# A nanobody against a bacterial HRDC domain

The nanobody covered a patch of short helices and connecting loops on a bacterial HRDC domain-containing protein. This surface combined exposed leucines with charged side chains and accessible backbone groups.

Target sequence: MLSGTGSSGHAPKASSRASAPEAVLDAAALALFERLRAHRMQVASREGVPPYVVASDRSLRDLALLRPRNRDQLLLAHGIGPAKADKYGAGLLEVIAAAG

Starting nanobody: QVQLQESGGGLVQAGGSLRLSCAASGRTESILVMGWFRQAPGKEREFVAAIYANVGRPKYVDSVKGRFTISRDNSKNTVYLEMNSLKPEDTAVYYCGAISPGGNSGGPNNPEFYWGQGTQVTVSS

Structure prediction before any mutation:
């Protein structure tokens, strides 16, 4: 039974990592995750790179849960190092701020 | 609410070791991530290390990899930063930070950010 999701993919893909650290996203976090994925696609298209170069799905799930409001908090997200924070962080923070 | 209290700072000679502690109290079971930042005199605060509630590997800034280890003792709600091979460049005030969900009971689903007051680490040459 599939109903009520905003994603046509039916369920998020499972992470390829060993553990199952995928926290269950509530409706608000899932909506933010989807907005972050849409933003990532726009950036990736503009720069001509694969989406994971901008940020992995794991990183975006963390952002949807942690909802960082500045660079220090953004750096707490898994997979977001100083280089990604400097290059892509402002856009990611803008999406997060608009959701809230 | 979550309260964070750092301890373990001090003066140490270059090459030495220190262990910082960050004890969390309050609604600690909801903490999603705890981490360490540091601020040297005249510099901006920088990320050092983080450890996650439901992710296996801690994260470190490149300058401390191999020298610092972040760990968690769930029985004490305490996160540690073991600092080895200390250098004068590691001199800073070290701050503990944590993010917990704002929760459904706290109004909008806005995570809460908590910071400790900091502990001084001074590495003399």
């Amino acid at each position: 039974m599939l109903s009520g999701t905003g994603s046509s993919g039916h369920a998020p893909k499972a992470s390829s990592r060993a553990s199952a650290p995928e926290a269950v996203l509530d409706a608000a976090a899932l909506a933010l995750f989807e907005r972050l994925r849409a933003h990532r696609m726009q950036v990736a298209s503009r720069e001509g790179v694969p989406p994971y170069v901008v940020a992995s799905d794991r990183s975006l799930r963390d952002l949807a849960l942690l909802r960082p409001r500045n660079r220090d908090q953004l750096l707490l997200a898994h997979g977001i190092g100083p280089a990604k924070a400097d290059k892509y962080g402002a856009g990611l923070l803008e999406v997060i701020a608009a959701a809230g | 609410q979550v309260q964070l209290q750092e301890s373990g700072g001090g003066l140490v000679q270059a090459g030495g070791s220190l262990r910082l502690s960050c004890a969390a109290s309050g609604r600690t079971e909801s903490i999603l991530v705890m981490g360490w930042f540091r601020q040297a005199p005249g510099k901006e605060r920088e990320f050092v290390a983080a450890i996650y509630a439901n992710v296996g590997r801690p994260k470190y800034v490149d300058s401390v990899k191999g020298r610092f280890t972040i760990s968690r003792d769930n029985s004490k709600n305490t996160v540690y930063l073991e600092m080895n091979s200390l250098k004068p460049e590691d001199t800073a005030v070290y701050y503990c930070g944590a993010i917990s969900p704002g929760g459904n009971s706290g109004g909008p689903n806005n995570p809460e950010f908590y910071w400790g007051q900091g502990t001084q680490v001074t590495v003399s040459s």

Residues are numbered sequentially along each chain, without an antibody scheme. All structures and effects on binding were computed from a model's assessment of the interface, and none was measured. Each design was built on and compared with the reference, the best design up to that point.

## CDR2 and the target's Leu75–Ile80 stretch

The first design combined Y52F/K59Q/N110D. In the starting binder, Tyr52 lay against target Leu76, Ala77 and His78 and hydrogen-bonded to the backbone of Leu76 and His78. Binder Lys59 bonded to the backbone of target Leu75, Ala77 and Ile80, while Asn110 had no lasting contact. The predicted effect was strongly negative, and the complex could not be placed reliably. Losing both the tyrosine hydroxyl and the lysine charge may have left that backbone without suitable partners.

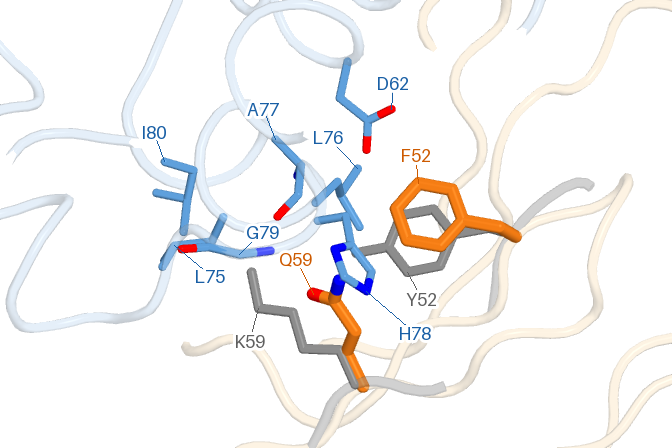
Y52F and K59Q near target Leu75–Ile80, overlaid on the earlier pose, with old side chains gray, new ones orange and target residues blue. Each close-up shows one of several predicted models, with close polar atoms joined by dashes; the text follows the consensus of the predictions, so the two can differ.

Y52L/R57H replaced the same tyrosine along with binder Arg57, which only grazed target His78. This too had a large negative predicted effect and left the binding mode uncertain. Leucine offers neither a ring nor a side-chain hydrogen-bond donor, a plausible but unisolated cause.

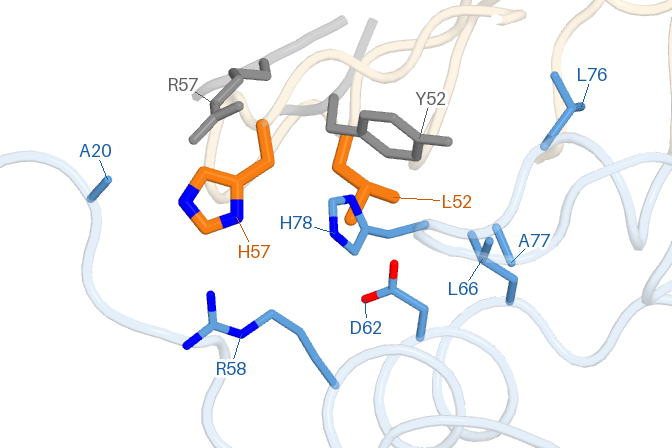
Y52L and R57H with target Arg58, Asp62 and Leu76–His78.

In L32Y/Y52F, the tyrosine swap was paired with one at CDR1 Leu32, which rested on target Leu66. The predicted effect was again sharply negative, with no dependable pose. These designs had all removed the donor at position 52, suggesting that it mattered, although each also carried another change.

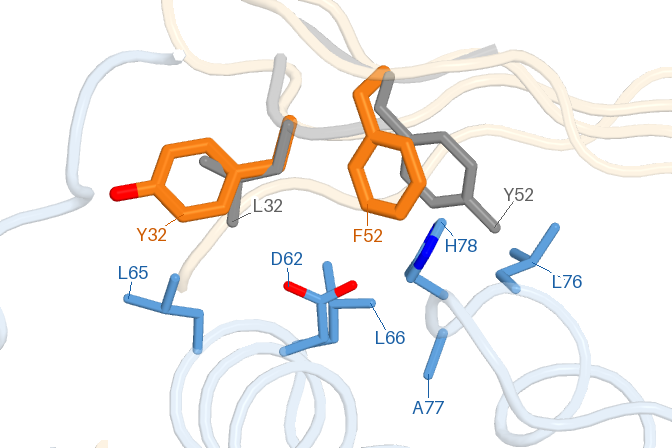
L32Y and Y52F beside target Leu65, Leu66 and Leu76–His78.

## Contacts on either side of target Leu66

F113L altered only the CDR3 phenylalanine that covered target Pro68, Arg69 and Gln73. On its own it had a strongly negative predicted effect, and no convincing complex emerged. The starting interface apparently depended on the ring's broad contact at this edge.

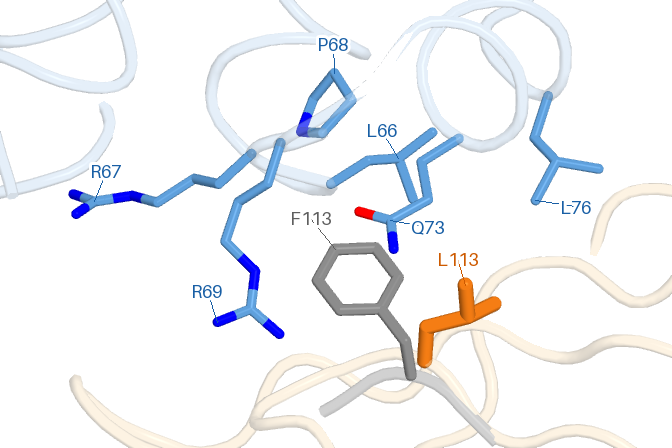
F113L overlaid on the earlier pose, near target Pro68, Arg69 and Gln73.

M34V/Y52W/G56P changed Tyr52, with its bonds to the target backbone, and two binder residues that made no persistent contact. The predicted effect was positive, and this design became the reference. Trp52 lay against target Asp62 and Leu66 and kept a hydrogen bond to the Leu76 backbone, while binder Arg57 came close to the like-charged target Arg58. Tryptophan retains a donor on a larger ring, which probably suited the site, though the other swaps may have contributed.

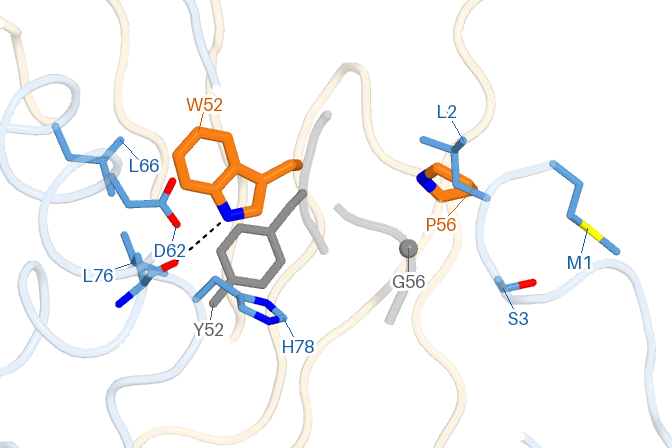
Y52W and G56P with target Asp62, Leu66, Leu76 and His78.

L32W/R57E then replaced Leu32, on target Leu66, and Arg57, beside target Arg58. A large negative effect was predicted. The pose shifted, with Trp32 touching target Leu65 and Leu66, and Glu57 found no stable partner despite the charge reversal. The bulky ring may have pushed the binder out of position.

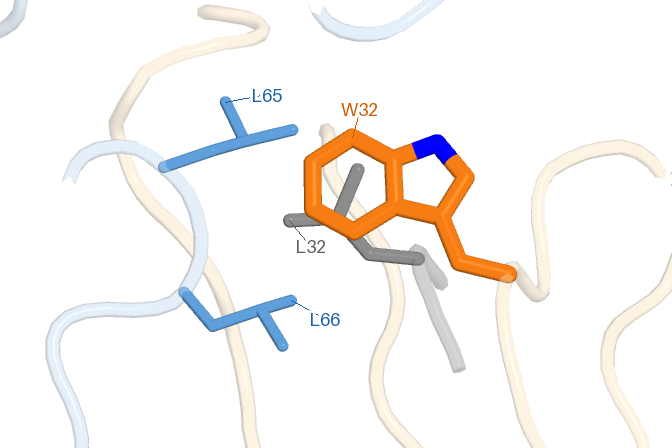
L32W against target Leu65 and Leu66.

R57S, by itself, removed the positive charge next to target Arg58. Its predicted effect was neutral, so the arginine stayed. Ser57 made a backbone hydrogen bond with target His78, which Trp52 now also touched, but binder Asn109 lost a bond to target Asp26 and Pro111 left Leu66. Either these changes cancelled or the like-charge approach had cost little.

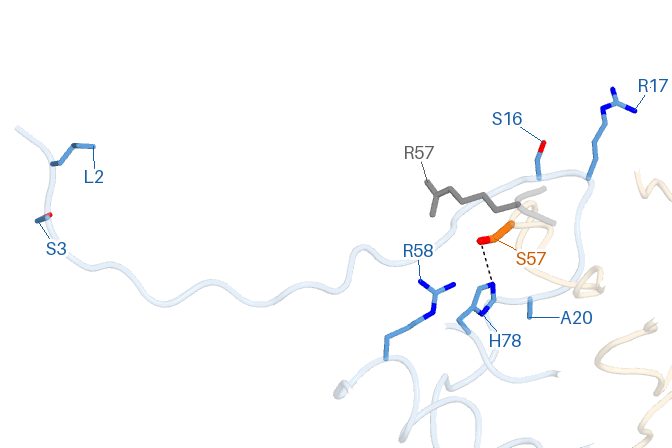
R57S near target Arg58 and His78.

## CDR3 and the leucine patch

N54Y/I99R changed Asn54, which lacked a steady partner, and Ile99, which spanned target Leu66 and Leu76. Here the predicted effect was negative. Tyr54 remained out of contact, while Arg99 hydrogen-bonded to target Gln73 and the backbone of Leu66 and Arg67 but lost Leu76. The pose moved, taking binder Leu32 and Pro111 off Leu66. A long, charged side chain may have fitted poorly here despite its new bonds.

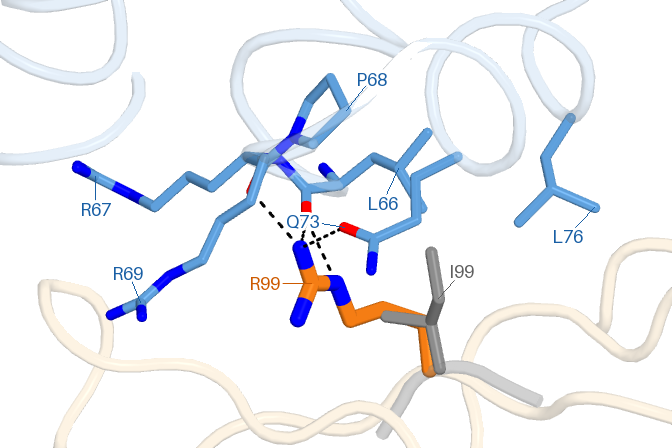
I99R among target Leu66, Arg67, Gln73 and Leu76.

I99V/F113V shortened both Ile99, on the two target leucines, and Phe113, which in this reference touched target Arg69 and Gln73. The predicted effect was negligible, and neither swap was kept. Val99 held only Leu66 and Val113 only Gln73, while binder Asn109 settled against target Arg67. Given the earlier F113L result, the need for the ring seemed to depend on the rest of the binder.

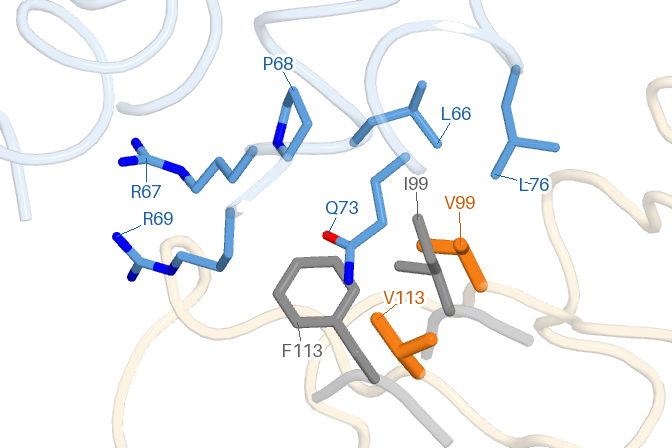
I99V and F113V with target Leu66, Arg69, Gln73 and Leu76.

## The rim of the interface

L32E/K59F/P111R altered Leu32 on target Leu66, Lys59 at the backbone of target Leu75, Ala77 and Ile80, and Pro111 against target Leu66 and Arg67. The predicted effect was heavily negative, leaving no trustworthy pose. Placing a carboxylate against a leucine could have been costly, as could removing the lysine's hydrogen bonds, but no swap could be singled out.

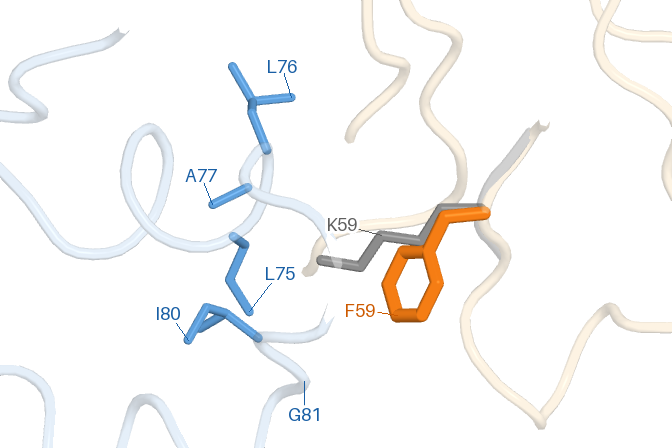
K59F overlaid on the earlier pose, beside target Leu75, Ala77 and Ile80.

W52F/P56T/F113Q replaced Trp52, which met target Asp62, Leu66 and the Leu76 backbone, together with the non-contacting Pro56 and with Phe113, on target Arg69 and Gln73. The prediction was for a large negative effect. Phe52 retained only Leu66, Thr56 stayed clear of the target, and Gln113 hydrogen-bonded to Gln73. As in the earlier phenylalanine designs, an aromatic ring without a donor appeared insufficient at position 52, though the swap was again not isolated.

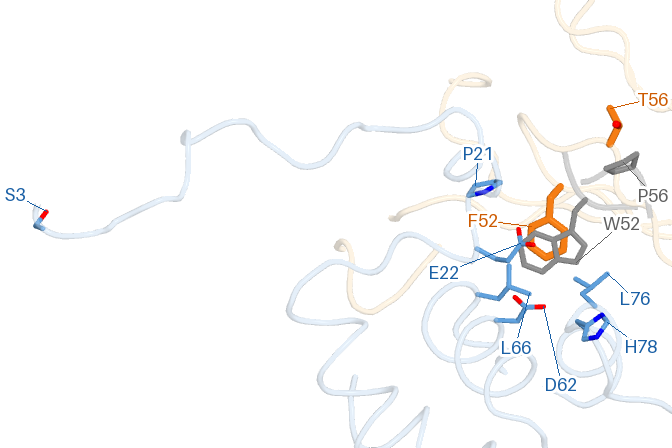
W52F and P56T with target Asp62, Leu66, Leu76 and His78.

N54R/P101R changed two binder residues that had no regular contact with the target. The predicted effect proved positive, and both swaps entered the reference. Neither arginine engaged the target steadily, but binder Arg57 formed a salt bridge with target Asp62 and Ile99 reached Gln73, while the Asn109–Asp26 and Phe113–Arg69 contacts disappeared. The benefit was presumably indirect, perhaps through loop shape, and the contacts did not explain it fully.

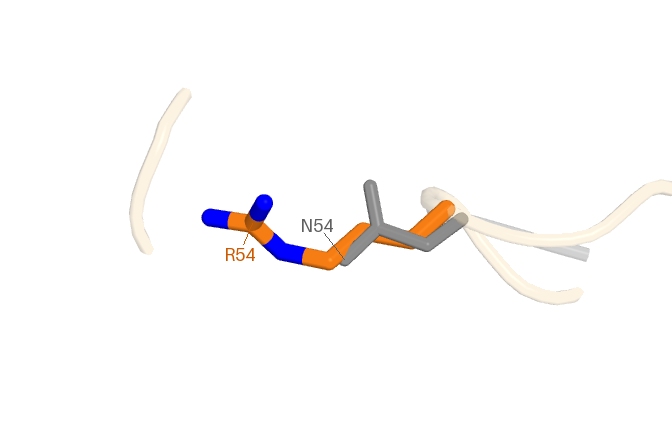
N54R, with no target residue close enough to be drawn.

## CDR3 along target Leu65–Gln73

I99Q/F113L replaced Ile99, now touching target Leu66, Gln73 and Leu76, and Phe113, now touching only Gln73. No appreciable effect was predicted, and the reference stood. Gln99 kept the isoleucine's partners and added hydrogen bonds to Gln73 and the Leu66 backbone. Leu113 still met Gln73, but binder Pro111 lost Leu66 and Arg67. With Phe113 already covering less of the target, leucine may have been an adequate substitute.

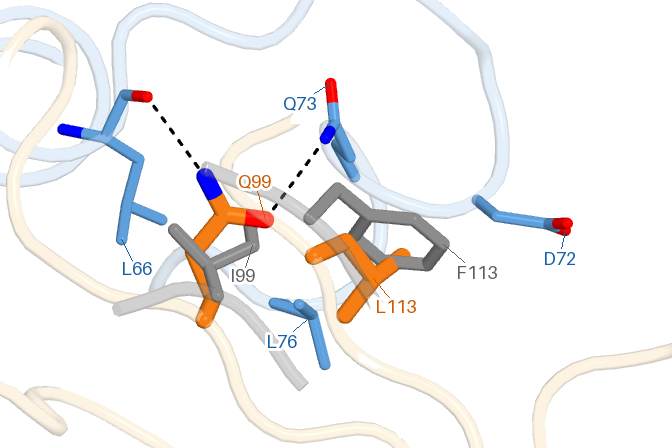
I99Q and F113L near target Leu66, Gln73 and Leu76.

P111R was next made alone, at the proline lying against target Leu66 and Arg67. It had a positive predicted effect and was carried forward. In a shifted pose, Arg111 kept both contacts and hydrogen-bonded to the backbone of target Leu65, while binder Asn109 lay against Arg67 and bonded to it. These gains apparently outweighed bringing two arginines together. The poor showing of L32E/K59F/P111R thus more likely came from its other swaps, although the reference had differed.

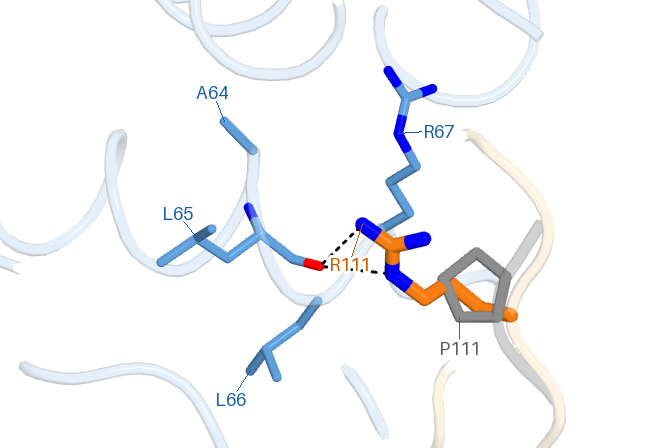
P111R beside target Ala64–Arg67, with the old binder overlaid on the new pose.

I99T put a small polar residue in place of the isoleucine that touched target Leu66, Gln73 and Leu76. The predicted effect was neutral, and Ile99 remained. Thr99 contacted only Leu66, suggesting that the other contacts made by this position were dispensable.

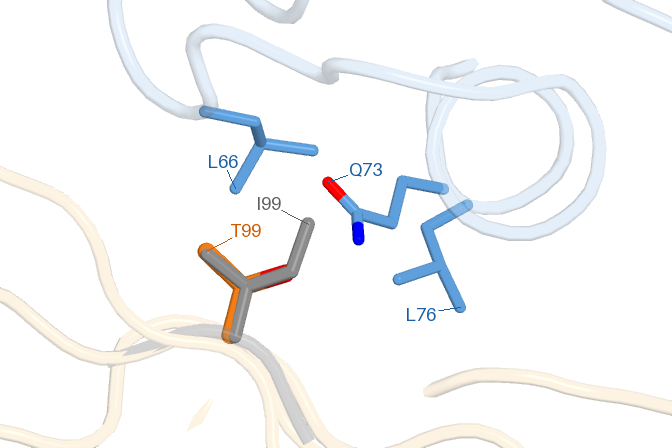
I99T with target Leu66, Gln73 and Leu76.

I99Q/R101K changed the same isoleucine along with binder Arg101, which had no consistent partner. Predicted binding was essentially unchanged, and the swaps were not adopted. The pose shifted, with Gln99 touching target Leu66 and hydrogen-bonding to its backbone and to Gln73, while Lys101 stayed unengaged. The polar bonds may have offset the lost contact with Leu76.

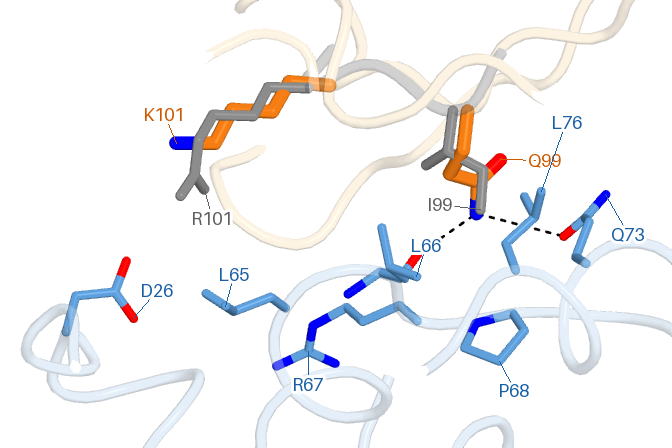
I99Q and R101K with target Leu65–Pro68, Gln73 and Leu76.

## What the target wants from a binder

The best design overall carried M34V/Y52W/N54R/G56P/P101R/P111R. Its predicted binding was far better than that of the starting nanobody, and its interface was modelled with confidence.

Final nanobody: QVQLQESGGGLVQAGGSLRLSCAASGRTESILVVGWFRQAPGKEREFVAAIWARVPRPKYVDSVKGRFTISRDNSKNTVYLEMNSLKPEDTAVYYCGAISRGGNSGGPNNREFYWGQGTQVTVSS

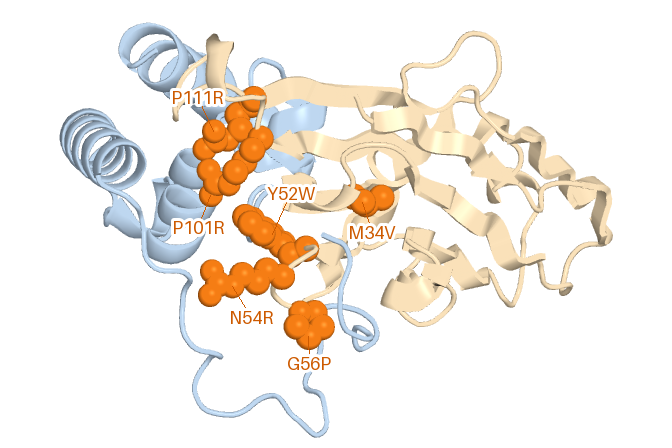
The final complex, with the target pale blue, the binder pale orange and side chains that differ from the start shown as orange spheres.

The predictions favored a hydrophobic cover over target Leu66, Leu75 and Leu76, supplied by binder Leu32, Val33, Phe37, Phe47, Trp52 and Ile99. Binder Arg45 formed a salt bridge with target Asp72 beside it. Positions 33, 37, 45 and 47 were never varied, so their preferences remained untested.

Around this core, the predictions favored side chains able to donate hydrogen bonds to the target backbone. The clearest case was arginine at binder position 111, bonded to Leu65, while Lys59 served Leu75, Ala77 and Ile80. Position 52 did best with tryptophan or tyrosine. In the final model Trp52 lay against target Asp62, Leu65 and Leu66 without its earlier hydrogen bond, so its size may have mattered as much as its donor.

Position 99 tolerated valine, threonine and glutamine, and position 57 tolerated serine. Position 113 needed phenylalanine over leucine at the start but accepted smaller hydrophobic residues in later designs. The predictions argued against phenylalanine or leucine at 52, aromatic or acidic residues at 32, arginine at 99 and any loss of Lys59, although each of these warnings came from designs with several swaps.